Student: The target is the bacterial crossover junction endodeoxyribonuclease RuvC: MRVIGIDPGTIVCGYGIVEKGPRNTLAHIHSGEIKLKQKSTLQDRLKAVYDSLGSTIEEYSPDHLCLEKIFYHKSIRAAMTLGSVRGIVLLLAAEHNLPLFEYNSTELKMALTGYGRAEKGQVQEMVKIVLNLKTSHPKMSLDCSDALALCICHLNSMNNRM

The starting antibody Fv is: VH: QVQLKQSGPGLVQPSQSLSITCTVSGFPLTSYSVHWVRQSPGKGLEWLGVIFYSGRTYYNTPFTSRLSINKDNSKSQVFFKMNSLQSNDTAIYYCARPGNRNGQYLGYWGQGTLVTVSA VL: DILLTQSPVILSVSPGERVSFSCRASQSVSSRLHWYQQRTNGSPRLLIKYASTLADGIPSRFSGSGSGTDFTLSINSVESEDIADYYCQQGYQMPFTFGAGTKLELK

Computed backbone of the complex, before any changes:
């Protein structure tokens, strides 16, 4: 089972791909960021997200797509921009026939650390441990680690019946 | 009925270019990628690259400087071009389609095109 | 690149016998390992996808098993039409790679 996790943001869109291997081991396949240039138009930023994630999906052929649930935003402008970026991800899921799954922040933190209120730094360290990334990705961004955490959370939730 | 039909066999002199047309039927090129694989006595089956349904390409590293794959969706044709052929490029060249849109296995194959590069 | 090692190079069997083909990957490919048959003068034909799923139109005498690095293709009762070369291919990461093949022949 190969899963793509996407952490959509107004400035950076993080993504990660994890494979569930033999003996239920999780392997990092790929991860990256799409930096949304602050001076570019919204339509150019949305096109960059669409093109970059589209090529990643084609190259790596994930089976499922995972997103973090949206709950609430105080800034209307940020919420509309995030909604637009998220809309591109939903379009890609539909175009590539990818089942879509959503997880909230508490689910992610519980799955990675056992504590629903863990700090983002604690989540990032657990991502590096679970995927054996400390030597190969020592300077992983929080956006990439959040995307990989979605993948781990999803793969663990599908496996929680043994 | 899914079919992939390739242009006929070719004799190519060293350092010349190879061109093969794969004409597909039973599916649109806007829905499926098309892969290229060759088979030679020295290296067996060797994956060369792909053109995705989006029109993006990915080439195997040894071929990136001399391989070009293009398509015409309206004509249902995929065009394979490889430059600077040498004798070790003598092989049967196949176009193939995955079993599904995002598959990494090749469910449908062309008949193959024998390409001989003279010594 | 992921190396696929197939063994043996040649299998000689009598009709009706059970036969097994081995494929070993140089690293884990999870379940993204596929099997092909190629008859003389024919194109490769997909037999098994994702290690164990029969492709459409393939007789039930064919089966596949394994995950990670060690994979097996089996024919539970060989028929004369099964005389061919058999290849494994990994779809775990690009570039995709093939094994060198195993030839099945009758005694």

Tutor: All structures here are generated by a model, and their effects on binding are computed, not measured.

Student: Numbering each chain sequentially, what do HC R56K and HC Q104S do?

Tutor: HC Arg56 forms salt bridges with target Asp51 and Glu58, and HC Gln104 hydrogen-bonds to target Ser61. The variant is about as likely to bind, by the model, so the parent stays. HC Lys56 hydrogen-bonds to target Ser55, while HC Ser104 finds no steady partner. A new bond from LC Arg32 to the target Tyr60 backbone may offset the losses.

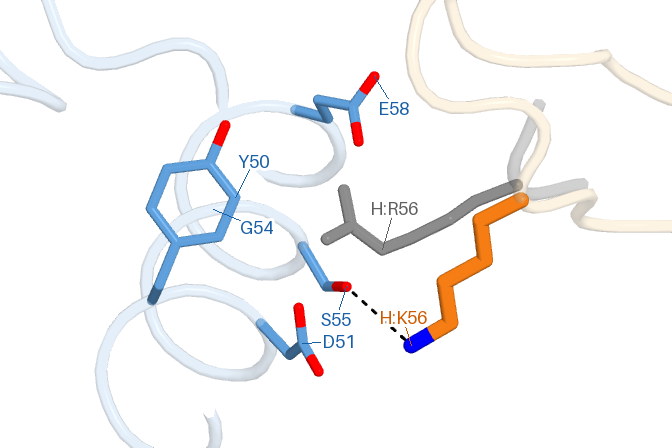
HC R56K beside target Asp51, Ser55 and Glu58, with the old side chain gray, the new one orange and target residues blue. The close-ups each come from a single predicted structure, whose polar contacts are dashed; the text counts only contacts that most of the models share.

Student: What about HC Y58H, HC N102S and LC Y92G?

Tutor: HC Tyr58 grazes target Glu59, HC Asn102 hydrogen-bonds to target Ser61 and His96, and LC Tyr92 rests against target Glu19 and Ile29. The model makes binding much less likely, and the parent stays. No reliable pose emerges. Removing the LC ring or shortening HC Asn102 could be responsible, but the effects are inseparable.

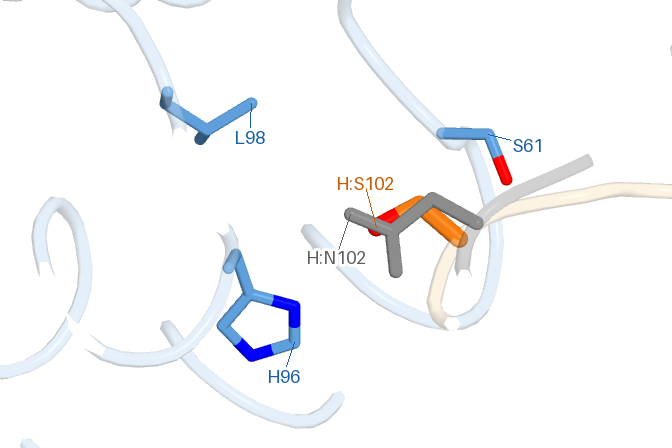
HC N102S near target Ser61, His96 and Leu98.

Student: And HC R56K with LC R32Y?

Tutor: HC Arg56 pairs with target Asp51 and Glu58. LC Arg32 lies against target Arg2, forms salt bridges with target Glu19 and Asp63, and hydrogen-bonds to the target Ser61 backbone. This variant is far less likely to bind, by the model, and is dropped. Its placement is uncertain. Since HC R56K was tolerated earlier, suspicion falls on the tyrosine, which cannot form salt bridges.

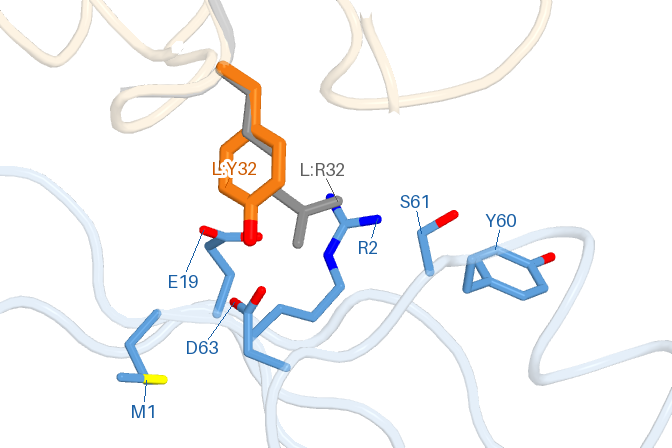
LC R32Y, laid onto the parent's pose, near target Arg2, Glu19 and Asp63.

Student: Suppose HC R56K comes with HC Q104L and LC S30N?

Tutor: Besides the HC Arg56 salt bridges, this involves hydrogen bonds from HC Gln104 to target Ser61 and from LC Ser30 to target Glu19 and Lys20. Binding becomes much less likely in the model, so the parent remains. There is no dependable structure to explain why, though disturbing several polar contacts together may be too costly.

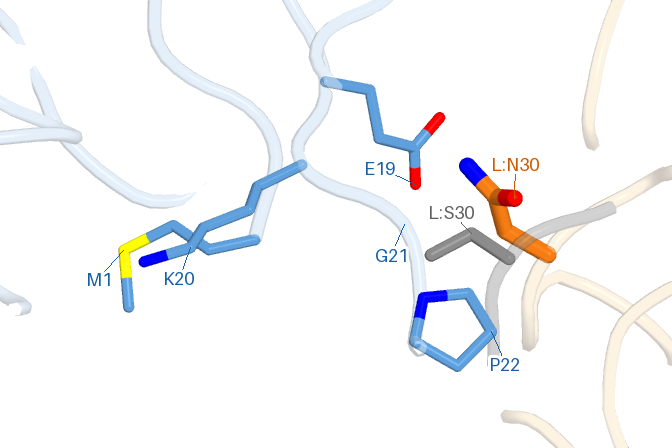
LC S30N near target Glu19, Lys20 and Pro22.

Student: How do HC S54R and HC Q104H fare?

Tutor: HC Ser54 hydrogen-bonds to target Glu58, and HC Gln104 to target Ser61. By the model, this variant is more likely to bind, and it becomes the parent. HC Arg54 stretches along target Tyr50, Gly54 and Glu58 and forms a salt bridge with target Glu95. HC His104 bonds to the target Glu58 backbone and lies against target Glu59, Tyr60 and Ser61. HC Arg56 switches from target Glu58 to Glu59. A long cation plausibly suits these acidic helices, though either substitution may contribute.

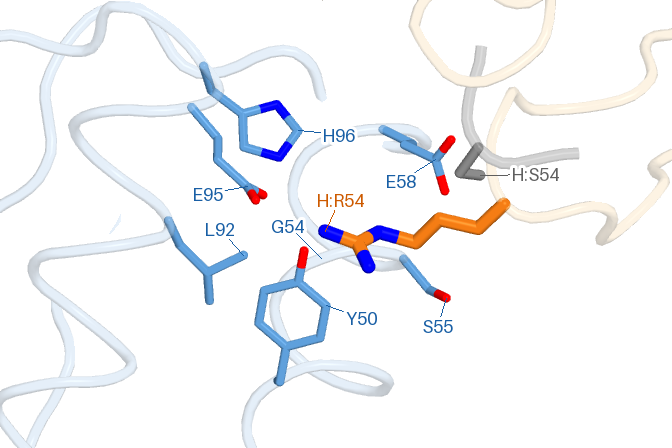
HC S54R among target Tyr50, Gly54, Glu58 and Glu95.

Student: What happens with HC F52Y and LC R32M?

Tutor: HC Phe52 leans on target Glu58 and Glu59, and LC Arg32 bridges target Glu19 and Asp63. The model rates this pair much less likely to bind, and neither is kept. No convincing pose forms. Methionine is long but uncharged, so lost salt bridges are a likely cause, although the added HC hydroxyl could also matter.

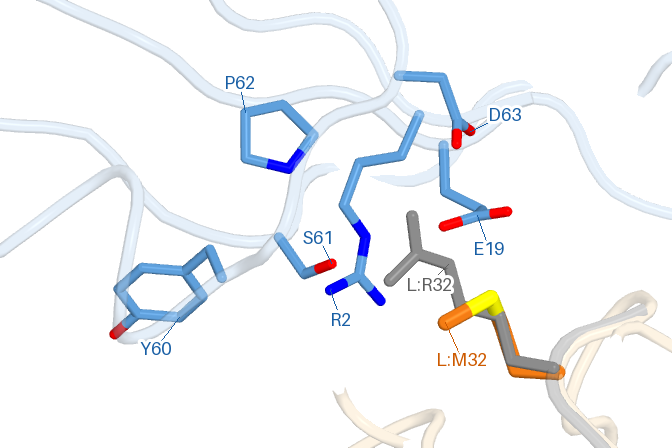
LC R32M, laid onto the parent's pose, near target Arg2, Glu19 and Asp63.

Student: And HC R101M, HC G103S and LC S31E together?

Tutor: HC Arg101 rests against target Glu95, HC Gly103 brushes target Ser61, and LC Ser31 has no stable contact. Binding is more likely, by the model, making this the new parent. HC Met101 settles against target His96, while the other two residues engage no more than before. Methionine may suit the histidine ring, but the contacts explain little of the gain.

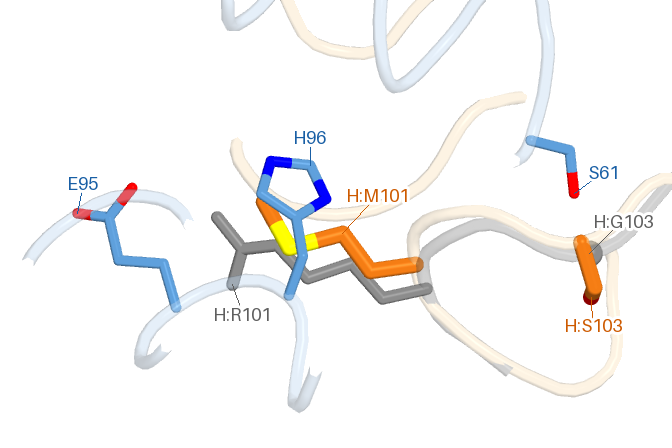
HC R101M and HC G103S near target Ser61, Glu95 and His96.

Student: What of HC R54N with HC M101N?

Tutor: In this parent, HC Arg54 lies along target Tyr50, Gly54 and Glu58 and pairs with target Asp51, while HC Met101 touches target His96. The variant is far less likely to bind, the model says, and is set aside. HC Asn54 hydrogen-bonds to target Asp51 and Ser55, and HC Asn101 to the target Glu95 backbone. These bonds apparently cannot replace the charge and packing of the longer side chains.

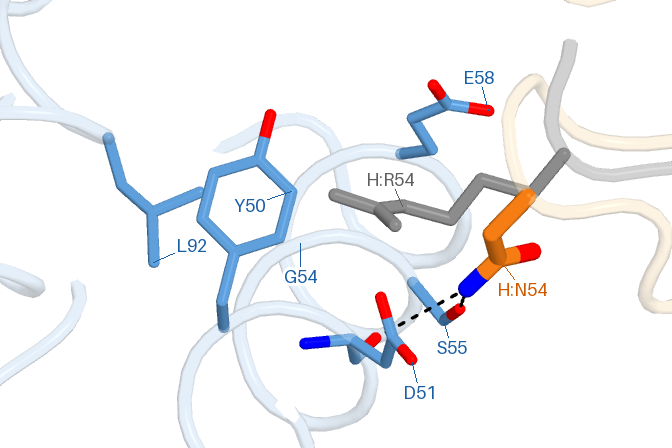
HC R54N near target Tyr50, Asp51, Ser55 and Glu58.

Student: How about HC Y53F and HC Y58L?

Tutor: HC Tyr53 sits against target Glu58 and His96, hydrogen-bonding to both, while HC Tyr58 has no consistent partner. The model finds this variant more likely to bind, and it takes over as parent. HC Phe53 keeps the packing and its backbone bond to target Glu58 but loses the bond to target His96. HC Leu58 meets target Glu59, and HC Arg54 trades target Asp51 for salt bridges with Glu58 and Glu95. Either the added packing or that shift could explain the gain.

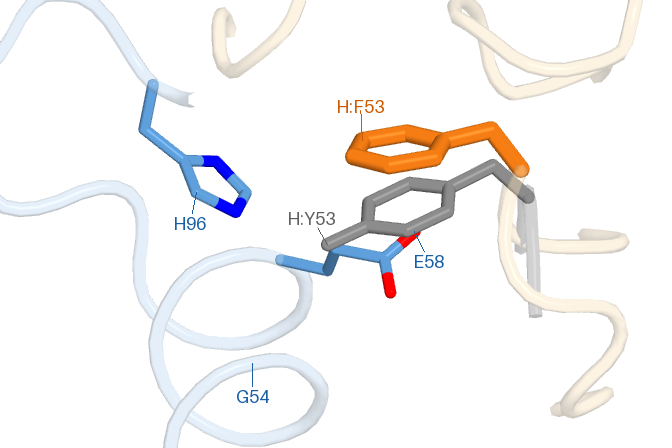
HC Y53F near target Gly54, Glu58 and His96.

Student: What if HC F53Y is paired with LC S30N?

Tutor: HC Phe53 contacts target Glu58 and His96, and LC Ser30 hydrogen-bonds to target Glu19. By the model, binding is less likely, so the parent stands. HC Tyr53 regains its bond to target His96, while HC Arg54 loses its own bond there and its salt bridge with target Glu58. LC Asn30 keeps target Glu19 and adds Pro22. The hydroxyl may displace the arginine, though the LC substitution could share the blame.

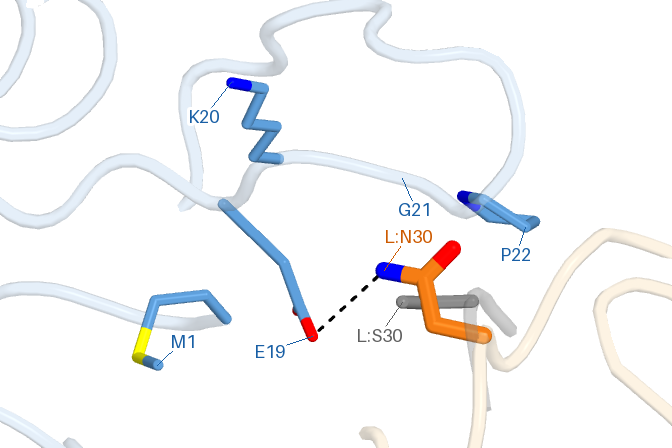
LC S30N near target Glu19, Lys20 and Pro22.

Student: What do HC R54G and HC L58F do?

Tutor: HC Arg54 pairs with target Glu58 and Glu95, and HC Leu58 lies against target Glu59. This variant is less likely to bind in the model and is not carried forward. Both new residues only skim the target, and HC Phe52 and Phe53 lose contact with target Glu59 and Glu58, respectively. The arginine may help seat the whole loop.

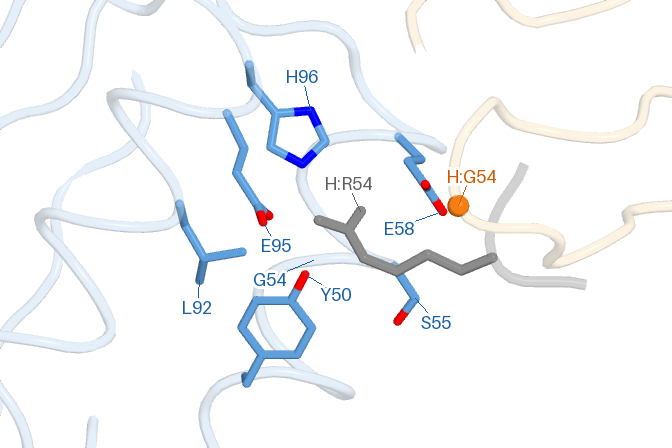
HC R54G near target Gly54, Glu58, Glu95 and His96.

Student: And HC M101D with LC R32K?

Tutor: HC Met101 now only brushes target Glu95 and His96, while LC Arg32 holds target Glu19, Asp63 and the Ser61 backbone. The model makes this variant much less likely to bind, leaving the parent in place. LC Lys32 keeps target Glu19 but loses Asp63 and Ser61, suggesting that arginine's broad, forked tip matters as well as its charge. HC Asp101 just grazes target Asn97 and may be repelled by target Glu95.

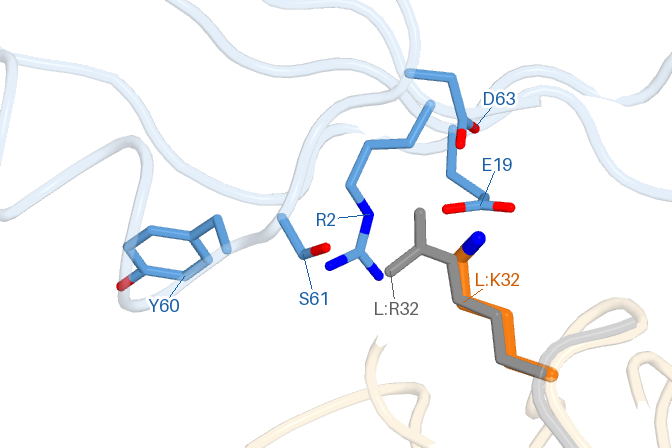
LC R32K near target Glu19, Ser61 and Asp63.

Student: What about HC F53N, HC M101H and LC R32Q?

Tutor: HC Phe53 covers target Glu58 and His96, HC Met101 lightly touches target Glu95 and His96, and LC Arg32 bridges target Glu19 and Asp63. Binding is far less likely, by the model, and the parent is retained. No trustworthy pose results. Losing both an aromatic ring and a positive charge may undermine separate parts of the interface.

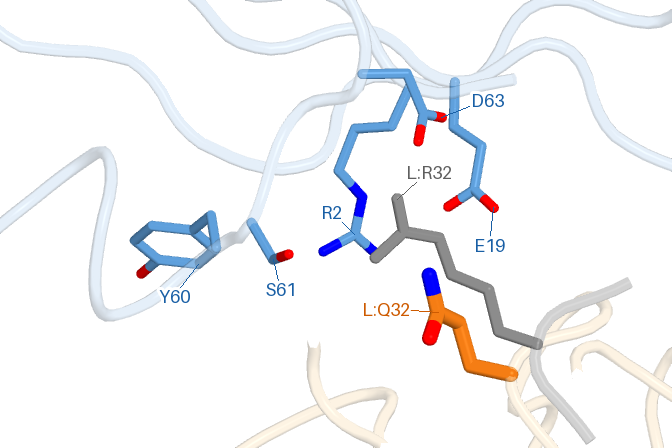
LC R32Q near target Arg2, Glu19 and Asp63.

Student: And HC F52L, HC H104N and LC Y92L?

Tutor: HC Phe52 contacts target Glu58 and Glu59, whose backbones hydrogen-bond to HC His104, and LC Tyr92 rests against target Glu19 and Ile29. The model judges this variant much less likely to bind, so it is dropped. HC Leu52 retains only target Glu58, HC Asn104 merely brushes target Ser61, and LC Leu92 keeps just its backbone bond to target Arg2. The smaller side chains seem unable to cover what the rings did.

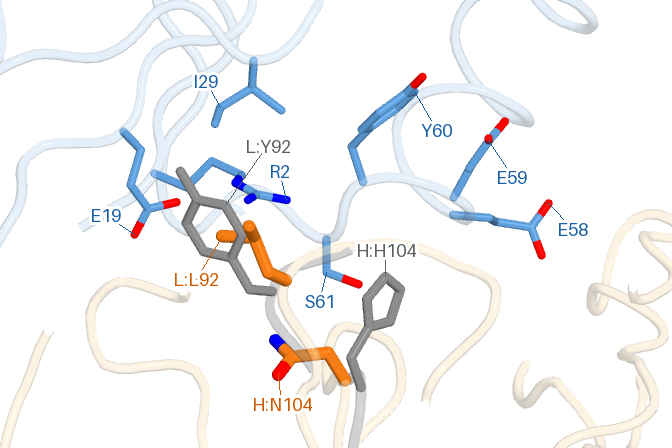
LC Y92L and HC H104N near target Glu19, Ile29, Glu58 and Ser61.

Student: Which design is best overall?

Tutor: The current parent, carrying HC Y53F, S54R, Y58L, R101M, G103S and Q104H, plus LC S31E. By the model, it is far more likely to bind than the start, with a confidently predicted interface. Its sequence is: VH: QVQLKQSGPGLVQPSQSLSITCTVSGFPLTSYSVHWVRQSPGKGLEWLGVIFFRGRTLYNTPFTSRLSINKDNSKSQVFFKMNSLQSNDTAIYYCARPGNMNSHYLGYWGQGTLVTVSA VL: DILLTQSPVILSVSPGERVSFSCRASQSVSERLHWYQQRTNGSPRLLIKYASTLADGIPSRFSGSGSGTDFTLSINSVESEDIADYYCQQGYQMPFTFGAGTKLELK

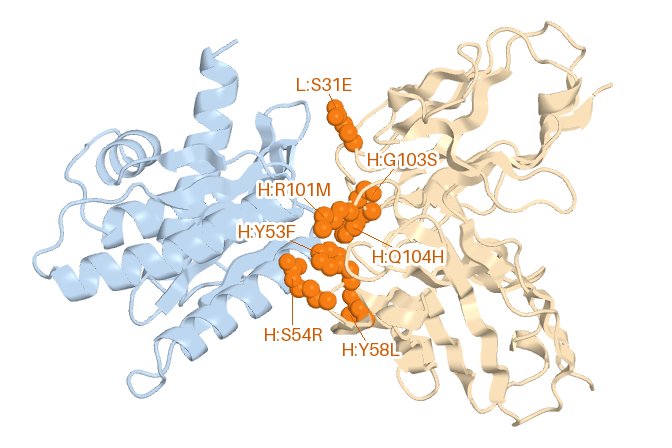
The final complex, with the target pale blue, the binder pale orange and side chains that differ from the start as orange spheres.

Student: What does this target want from a binder?

Tutor: The predictions favor arginines facing its acidic patches: HC Arg54 for target Glu58 and Glu95, and LC Arg32 for target Glu19 and Asp63. They favor rings at HC 52 and 53 against target Glu58, Glu59 and His96, and at LC 92 against target Glu19 and Ile29. HC Asn102, HC His104 and LC Ser30 supply hydrogen bonds, while nonpolar residues appear to suit HC 58 and 101.

The predictions argue against replacing LC Arg32, even with lysine, shortening HC Arg54, or trading the contacting rings for smaller side chains. Because every variant combines substitutions, each single-position preference remains an inference.